# Editing a minibinder against 5'-deoxynucleotidase

The target is 5'-deoxynucleotidase: MEDRINKILSFLQEIEKYKTVEREMFSSNLTRTESDAEHSWHLAMFLLLFEKELPENLDMKRMLKLALMHDLVEIYAGDTFAFDKENQATKKEREFQSAKKLFSQLPEDLHKEFDDLFSEYEEVKTSEAKIVKSFDKIQPILQNLCSDGKSWKKHGITFSDIDEYKRKHMEHNGFVLKIYEKLLNDAKKRGLI

The starting binder is: QKPETHVRRVTRQLIKEGLAAGKTDNQILNIAKKQIGKMGDDREAVDEAMQDAVEMLEEEKAQ

Here is the predicted structure of the unmutated complex.
Amino acid sequence: MEDRINKILSFLQEIEKYKTVEREMFSSNLTRTESDAEHSWHLAMFLLLFEKELPENLDMKRMLKLALMHDLVEIYAGDTFAFDKENQATKKEREFQSAKKLFSQLPEDLHKEFDDLFSEYEEVKTSEAKIVKSFDKIQPILQNLCSDGKSWKKHGITFSDIDEYKRKHMEHNGFVLKIYEKLLNDAKKRGLI
Amino acid sequence: QKPETHVRRVTRQLIKEGLAAGKTDNQILNIAKKQIGKMGDDREAVDEAMQDAVEMLEEEKAQ
């Protein structure tokens, strides 16, 4: 019990860094960037607050776990290698090895659980993972609406850019597609995209 | 055919400029990656756009 407690406390100290992993997104007051921790918290709130509009058989506890842990590996600075056409195929394996390194600090039962959660999110085969992935792509749209489109304006991002890469993640469920379209329409009405 | 988005248009221009300057494939694609990475924090979208960039590079080299 004491060894287990120490392992978990040590892991909690390691993942505190998640609070300072910066995203290419801005806070609503425009004074700083959004952190990964703030993104994950907001993603979890989407799931919690839309529970009644989502299919009844979804496991909310599982979805909240996916939301909270999905980007934890980014505390290791993500992909720091220069792009190499021939190394692109190993990118997913490198991310997987970073996840194993991170989660290996946990007691064995939690290590296995977090490996399973990571694989579930990356494979996007369960209904839970698909819903979480949908909201993972939606949350940044809402965040841009809250920050006057600063990230979109900074990078010259258009509606077509967003739709080309995000719409496919919404088509599995009519409700997430509706929310996606509603937020994008608001962004267009406000002239942000 | 995919519509010509802003990201795709900028990427194609970077490729044309890199080829004209005699840069290697990887030099061109790393320049494109820096520009594509500006698409916010959507890592999967960046990966997809980079696959598109590899295809565009081959298309431009065939011309």
């Amino acid at each position: 019990m004491e060894d287990r407690i120490n392992k978990i406390l040590s892991f909690l100290q390691e993942i505190e860094k998640y609070k300072t992993v910066e995203r290419e997104m801005f806070s609503s007051n425009l004074t700083r960037t959004e952190s990964d921790a703030e993104h994950s918290w907001h993603l979890a709130m989407f799931l919690l607050l839309f529970e009644k509009e989502l299919p009844e058989n979804l496991d909310m506890k599982r979805m909240l776990k996916l939301a909270l842990m999905h980007d934890l590996v980014e505390i290791y600075a993500g992909d720091t290698f220069a792009f190499d056409k021939e190394n692109q195929a190993t990118k997913k394996e490198r991310e997987f090895q970073s996840a194993k390194k991170l989660f290996s600090q946990l007691p064995e039962d939690l290590h296995k659980e977090f490996d399973d959660l990571f694989s579930e999110y990356e494979e996007v085969k369960t209904s839970e993972a698909k819903i979480v992935k949908s909201f993972d792509k939606i949350q940044p749209i809402l965040q841009n609406l809250c920050s006057d489109g600063k990230s979109w304006k900074k990078h010259g991002i258009t509606f077509s850019d967003i739709d080309e890469y995000k719409r496919k993640h919404m088509e599995h469920n009519g409700f997430v597609l509706k929310i996606y379209e509603k937020l994008l329409n608001d962004a267009k009405k406000r002239g942000l995209i | 055919q995919k519509p010509e988005t802003h990201v795709r248009r900028v990427t194609r221009q970077l490729i044309k400029e890199g080829l004209a300057a005699g840069k290697t494939d990887n030099q061109i694609l790393n320049i494109a990656k820096k520009q594509i990475g500006k698409m916010g924090d959507d890592r999967e979208a960046v990966d997809e756009a980079m696959q598109d960039a590899v295809e565009m590079l081959e298309e431009e080299k065939a011309q």

Every structure and binding outcome here is computed, not measured.

## The binder's loop and flanking helices

Assume D41I, D47L and M50V are introduced, in the binder's loop before helix 3 and in that helix. The starting design has no dependable pose, so we cannot say what the old residues touch. Is binding predicted to drop?

Yes, it is predicted to drop. This variant cannot be placed reliably either, so contacts offer no explanation.

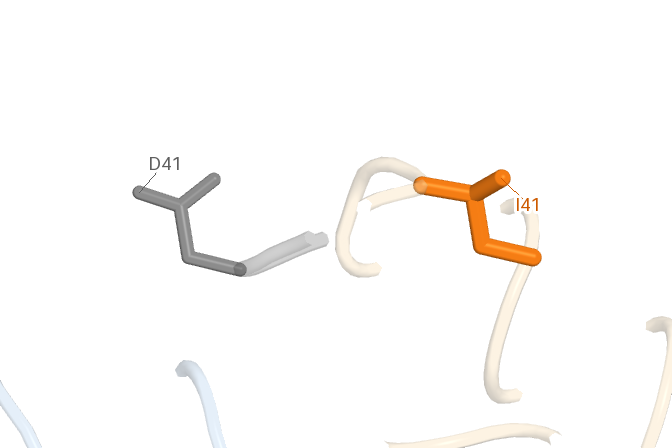
D41I, with the old binder laid onto the new pose: the old side chain is gray, the new one orange, and target residues, blue in these close-ups, are too distant to appear. Only one of the repeated predictions is pictured each time, with dashes for its possible hydrogen bonds; the text goes by what most predictions agree on, which may be fewer bonds.

What is your verdict on T5V, near the binder's N-terminus, with E44Y and E58A in helix 3: a help, a hindrance, or neither?

A predicted hindrance. The pose remains uncertain, leaving the cause unknown, and the starting design stays the incumbent, our best so far.

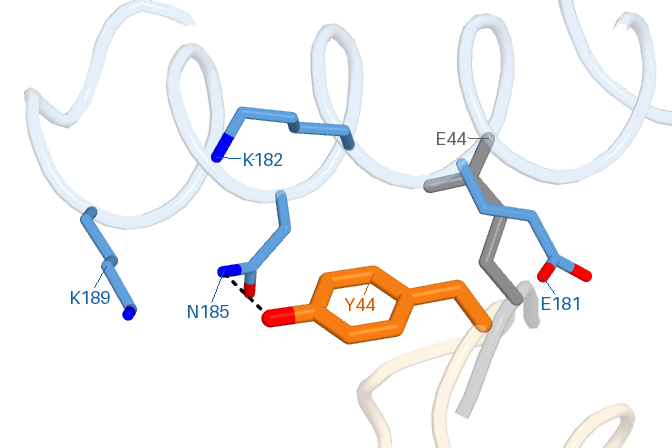
E44Y, with the old binder laid onto the new pose, near target Glu181, Lys182, Asn185 and Lys189.

Any binding benefit from R43H, which replaces an arginine with no established partner at the start of helix 3?

No predicted benefit, and no harm. Binder His43 rests against target Glu74 and hydrogen-bonds to it, but that is apparently not enough, and Arg43 stays.

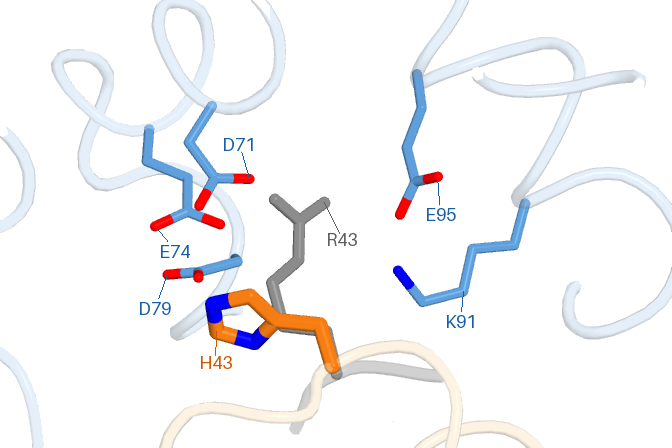
R43H among target Asp71, Glu74, Asp79, Lys91 and Glu95.

Binder Lys33, in helix 2, also has no known partner. Does the K33L variant show enhanced predicted affinity over the incumbent?

No, predicted affinity is diminished. Without a settled pose, we cannot tell why.

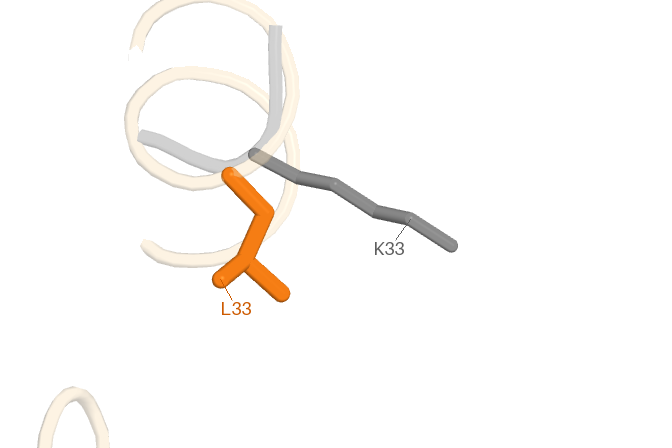
K33L, with the old binder laid onto the new pose and no target residue close enough to draw.

Is G40L, which replaces a loop glycine in the still unplaced binder, favourable or unfavourable for binding?

Favourable, by a large predicted margin, and this variant becomes the incumbent. The binder now takes a definite pose, with its Leu40 against target Tyr165. Leucine offers the ring a hydrophobic surface that glycine lacks, and may also restrain the loop.

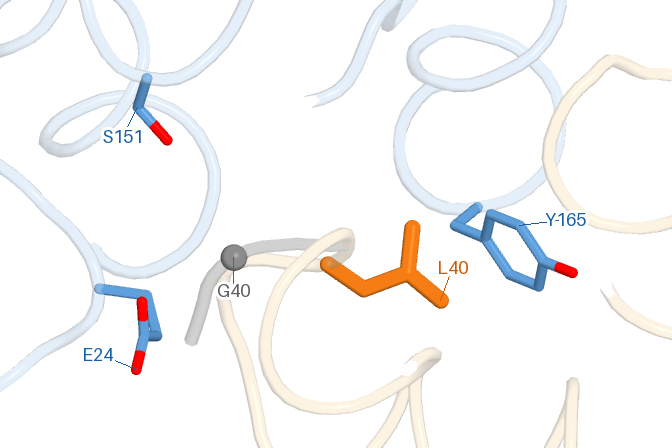
G40L near target Glu24, Ser151 and Tyr165.

## The target's charged pocket and aromatic patches

In this incumbent, binder Arg43 forms salt bridges with target Asp71, Glu74 and Glu122. Assume R43F is introduced. Is binding predicted to drop?

Yes, a drop is predicted. Phe43 still touches target Glu74 but cannot pair with the acids, and binder Asp41 slips off target Met25. This acidic cluster probably favors a positive charge. Histidine may have cost nothing earlier because there was no settled pose to lose.

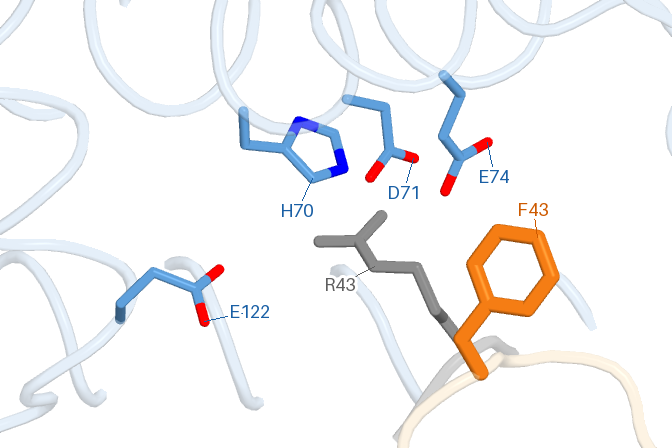
R43F beside target His70, Asp71, Glu74 and Glu122.

Now take N30E, A45L and M50W. Binder Asn30 touches target Ala82 and Phe83 and hydrogen-bonds to the latter's backbone; binder Ala45 meets target Tyr165, and binder Met50 meets Phe83. A help, a hindrance, or neither?

A large predicted hindrance. Leu45 reaches target Lys137, Tyr165 and Lys166, but Glu30 and Trp50 make no lasting contact, and binder Leu29 leaves Phe83. Losing hold of that ring plausibly outweighs new contacts near the binder's N-terminus, though no single edit can be blamed.

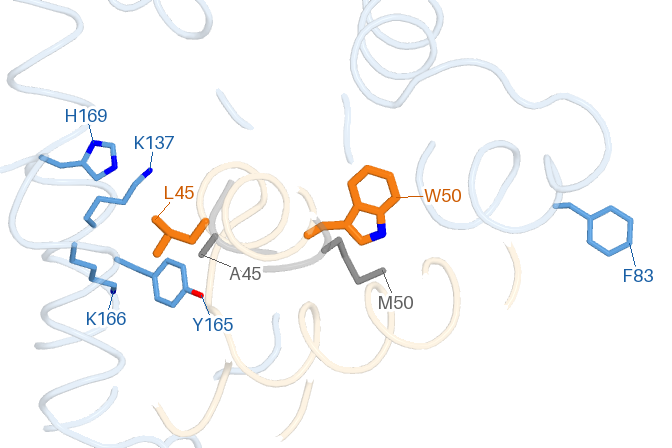
A45L and M50W with target Phe83, Lys137, Tyr165, Lys166 and His169.

Binder Asp41 makes a backbone hydrogen bond to target Arg23, lies against Met25 and Pro140, and forms a salt bridge with Lys166. Any binding benefit from D41L?

None: it is a severe predicted liability, and the pose is no longer reliable. Leucine is similar in size but uncharged, so the salt bridge, or the loop shape that aspartate supports, probably matters. What suits position 40 does not suit its neighbour.

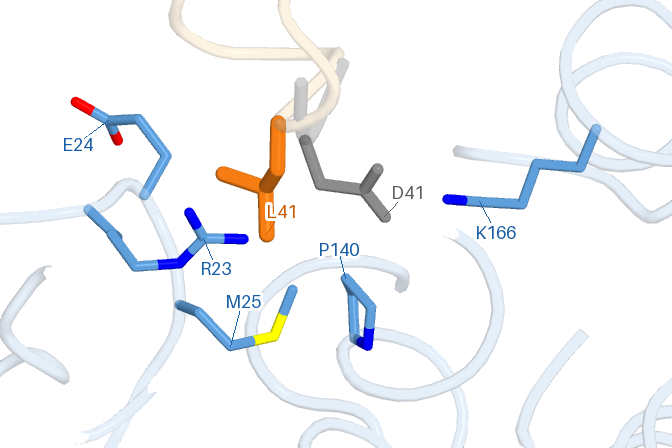
D41L laid onto the earlier pose, near target Arg23, Met25, Pro140 and Lys166.

Consider D41I, E44Y and V54Y. Alongside that same aspartate, these replace binder Glu44, paired with target Lys133 and Lys137, and binder Val54, which touches target Phe83 and Lys85. Is predicted affinity enhanced over the incumbent?

No, it is predicted to fall steeply, and no trustworthy pose remains. Removing acids that face target lysines is a likely cause, although the edits cannot be separated.

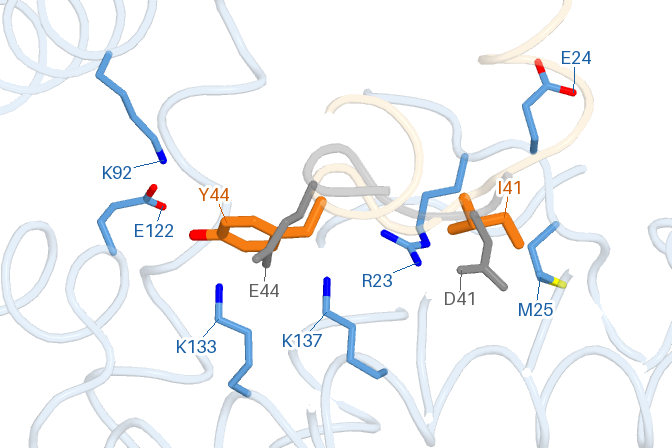
E44Y and D41I laid onto the earlier pose, near target Arg23, Met25, Lys133 and Lys137.

N30Y, D41W and A45Y put aromatic rings at the binder positions facing target Phe83, Lys166 and Tyr165, respectively. Favourable or unfavourable?

Strongly unfavourable in the prediction, with the binder's placement again uncertain. Crowding may contribute, and every variant lacking Asp41 has fared worse, but the damage here could be shared.

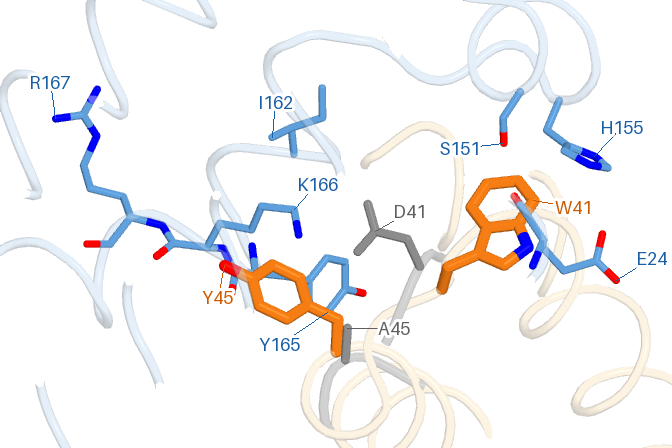
D41W and A45Y laid onto the earlier pose, near target Glu24, His155, Tyr165 and Lys166.

## The interface edges and the target's Phe83 loop

Assume T5Y, K38Y and E58V are introduced. Binder Thr5 touches target Ser160; binder Lys38 touches target Glu24 and makes a backbone hydrogen bond to His155; binder Glu58 pairs with target Lys85. Is binding predicted to drop?

Yes, the predicted drop is large, and the pose becomes unclear. Added bulk or the missing charge pair could be responsible, but we have no new contacts to judge by.

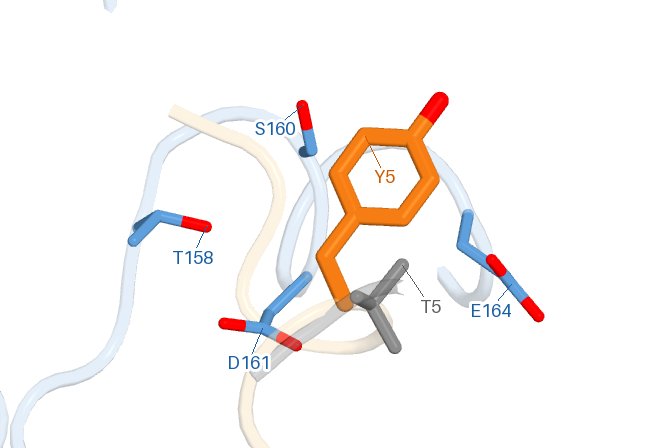
T5Y laid onto the earlier pose, beside target Thr158, Ser160, Asp161 and Glu164.

Binder Leu29 and Asn30 both contact target Phe83, Leu29 also touches target Lys85, and binder Lys61 sits near that same positive charge. What is your verdict on L29M, N30F and K61A together?

A major predicted hindrance. Met29 keeps only Phe83, Phe30 merely grazes it, and Ala61 has no stable partner. Binder Asn26 also loses its hydrogen bonds to target Asp84 and the Lys85 backbone. This target loop seems to need polar partners as well as hydrophobic cover.

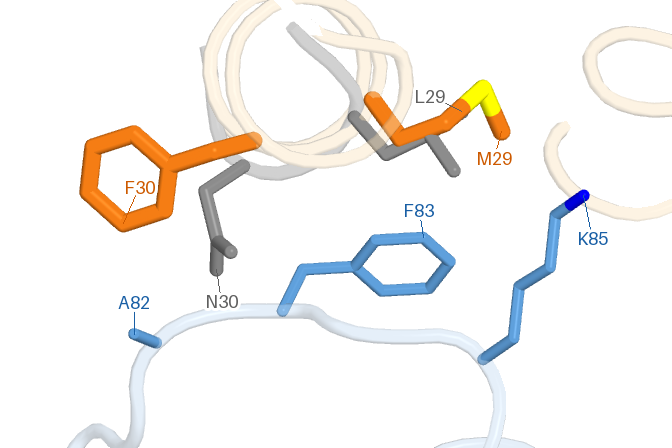
N30F and L29M beside target Ala82, Phe83 and Lys85.

## Along the target helix carrying Tyr165

Binder Glu48 lies against target Tyr165 and forms a salt bridge with Lys168. Any binding benefit from E48Q?

None; it is a predicted liability. Gln48 keeps the ring contact and hydrogen-bonds to Lys168, and extra packing appears elsewhere. Since the shape hardly changes, the lost charge is the likeliest cause.

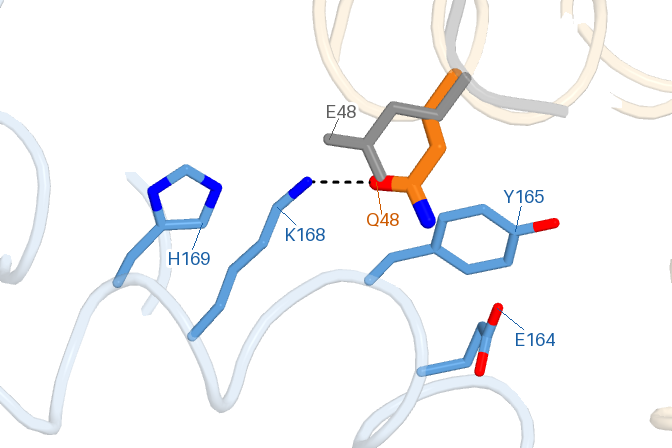
E48Q with target Glu164, Tyr165, Lys168 and His169.

Next come V7L, K33Y and A45E. Binder Val7, Lys33 and Ala45 touch target Asp161, Phe83 and Tyr165, respectively. Does this variant show enhanced predicted affinity over the incumbent?

Yes, predicted affinity is enhanced, and all three edits join G40L in the incumbent. Leu7 retains only a backbone hydrogen bond to Asp161, while Tyr33 lies against Phe83. Glu45 keeps Tyr165 and adds salt bridges to target Lys137 and Lys166. Meanwhile, binder Asp42 gives up Lys166 and approaches the like charge of target Asp136, and binder Asp41 leaves target Met25. The new charge pairs and the ring-to-ring contact may both outweigh those costs; no edit can claim the credit alone.

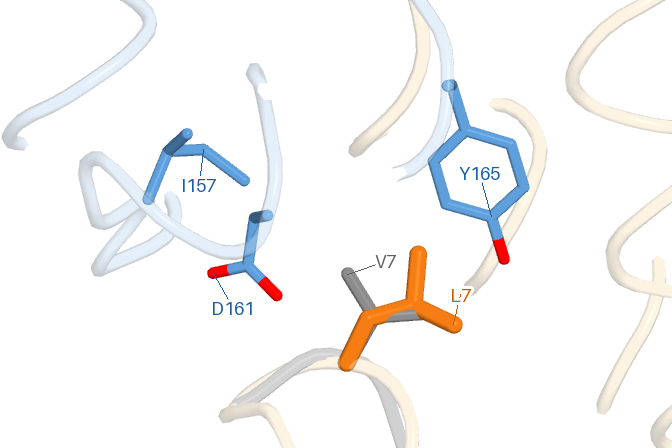
V7L near target Ile157, Asp161 and Tyr165.

Binder Lys2, in the N-terminal loop, forms a salt bridge with target Glu164. Is K2R favourable or unfavourable?

Neither; it looks neutral in the prediction, and Lys2 stays. Arg2 holds no persistent contact, which suggests that this peripheral bridge contributes little.

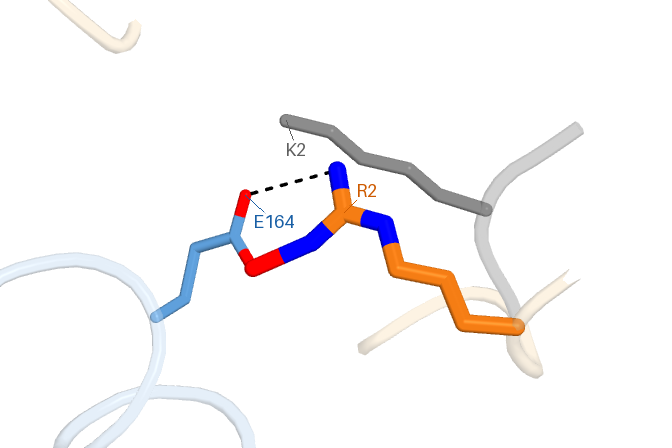
K2R, with the old binder laid onto the new pose, near target Glu164.

## The whole interface

The best design carries G40L, V7L, K33Y and A45E, has a confidently modelled interface, and is predicted to bind far better than the start: QKPETHLRRVTRQLIKEGLAAGKTDNQILNIAYKQIGKMLDDREEVDEAMQDAVEMLEEEKAQ

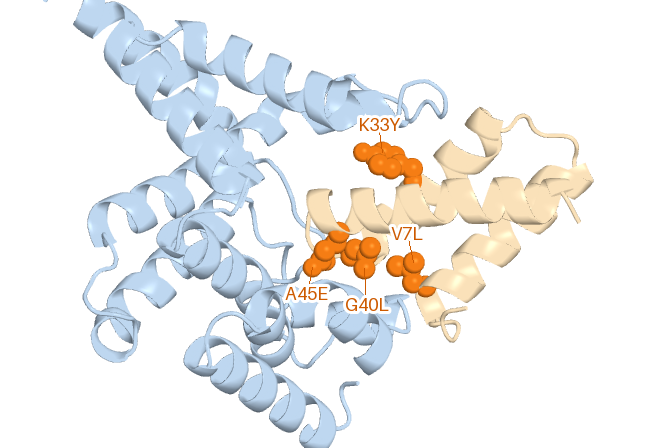
The final complex, with the target pale blue, the binder pale orange and the side chains that differ from the start as orange spheres.

What does this target want? The predictions favor leucine at binder position 40, against target Tyr165, the only gain traced to a single edit. Beyond it, they favor matched charges: binder Arg43 for target Asp71, Glu74 and Glu122, and binder Asp41, Glu44, Glu45 and Glu48 for target Lys133, Lys137, Lys166 and Lys168. Single edits support positions 41, 43 and 48, whereas the case for 44 and 45 rests on combined edits.

Around target Phe83, also on the evidence of combined edits, the predictions favor cover from binder Leu29, Tyr33, Met50 and Val54, with binder Asn26 and Asn30 hydrogen-bonding to the target loop. They argue against neutralizing the central charges, and against variants that trade well-placed polar residues for bulky hydrophobic ones.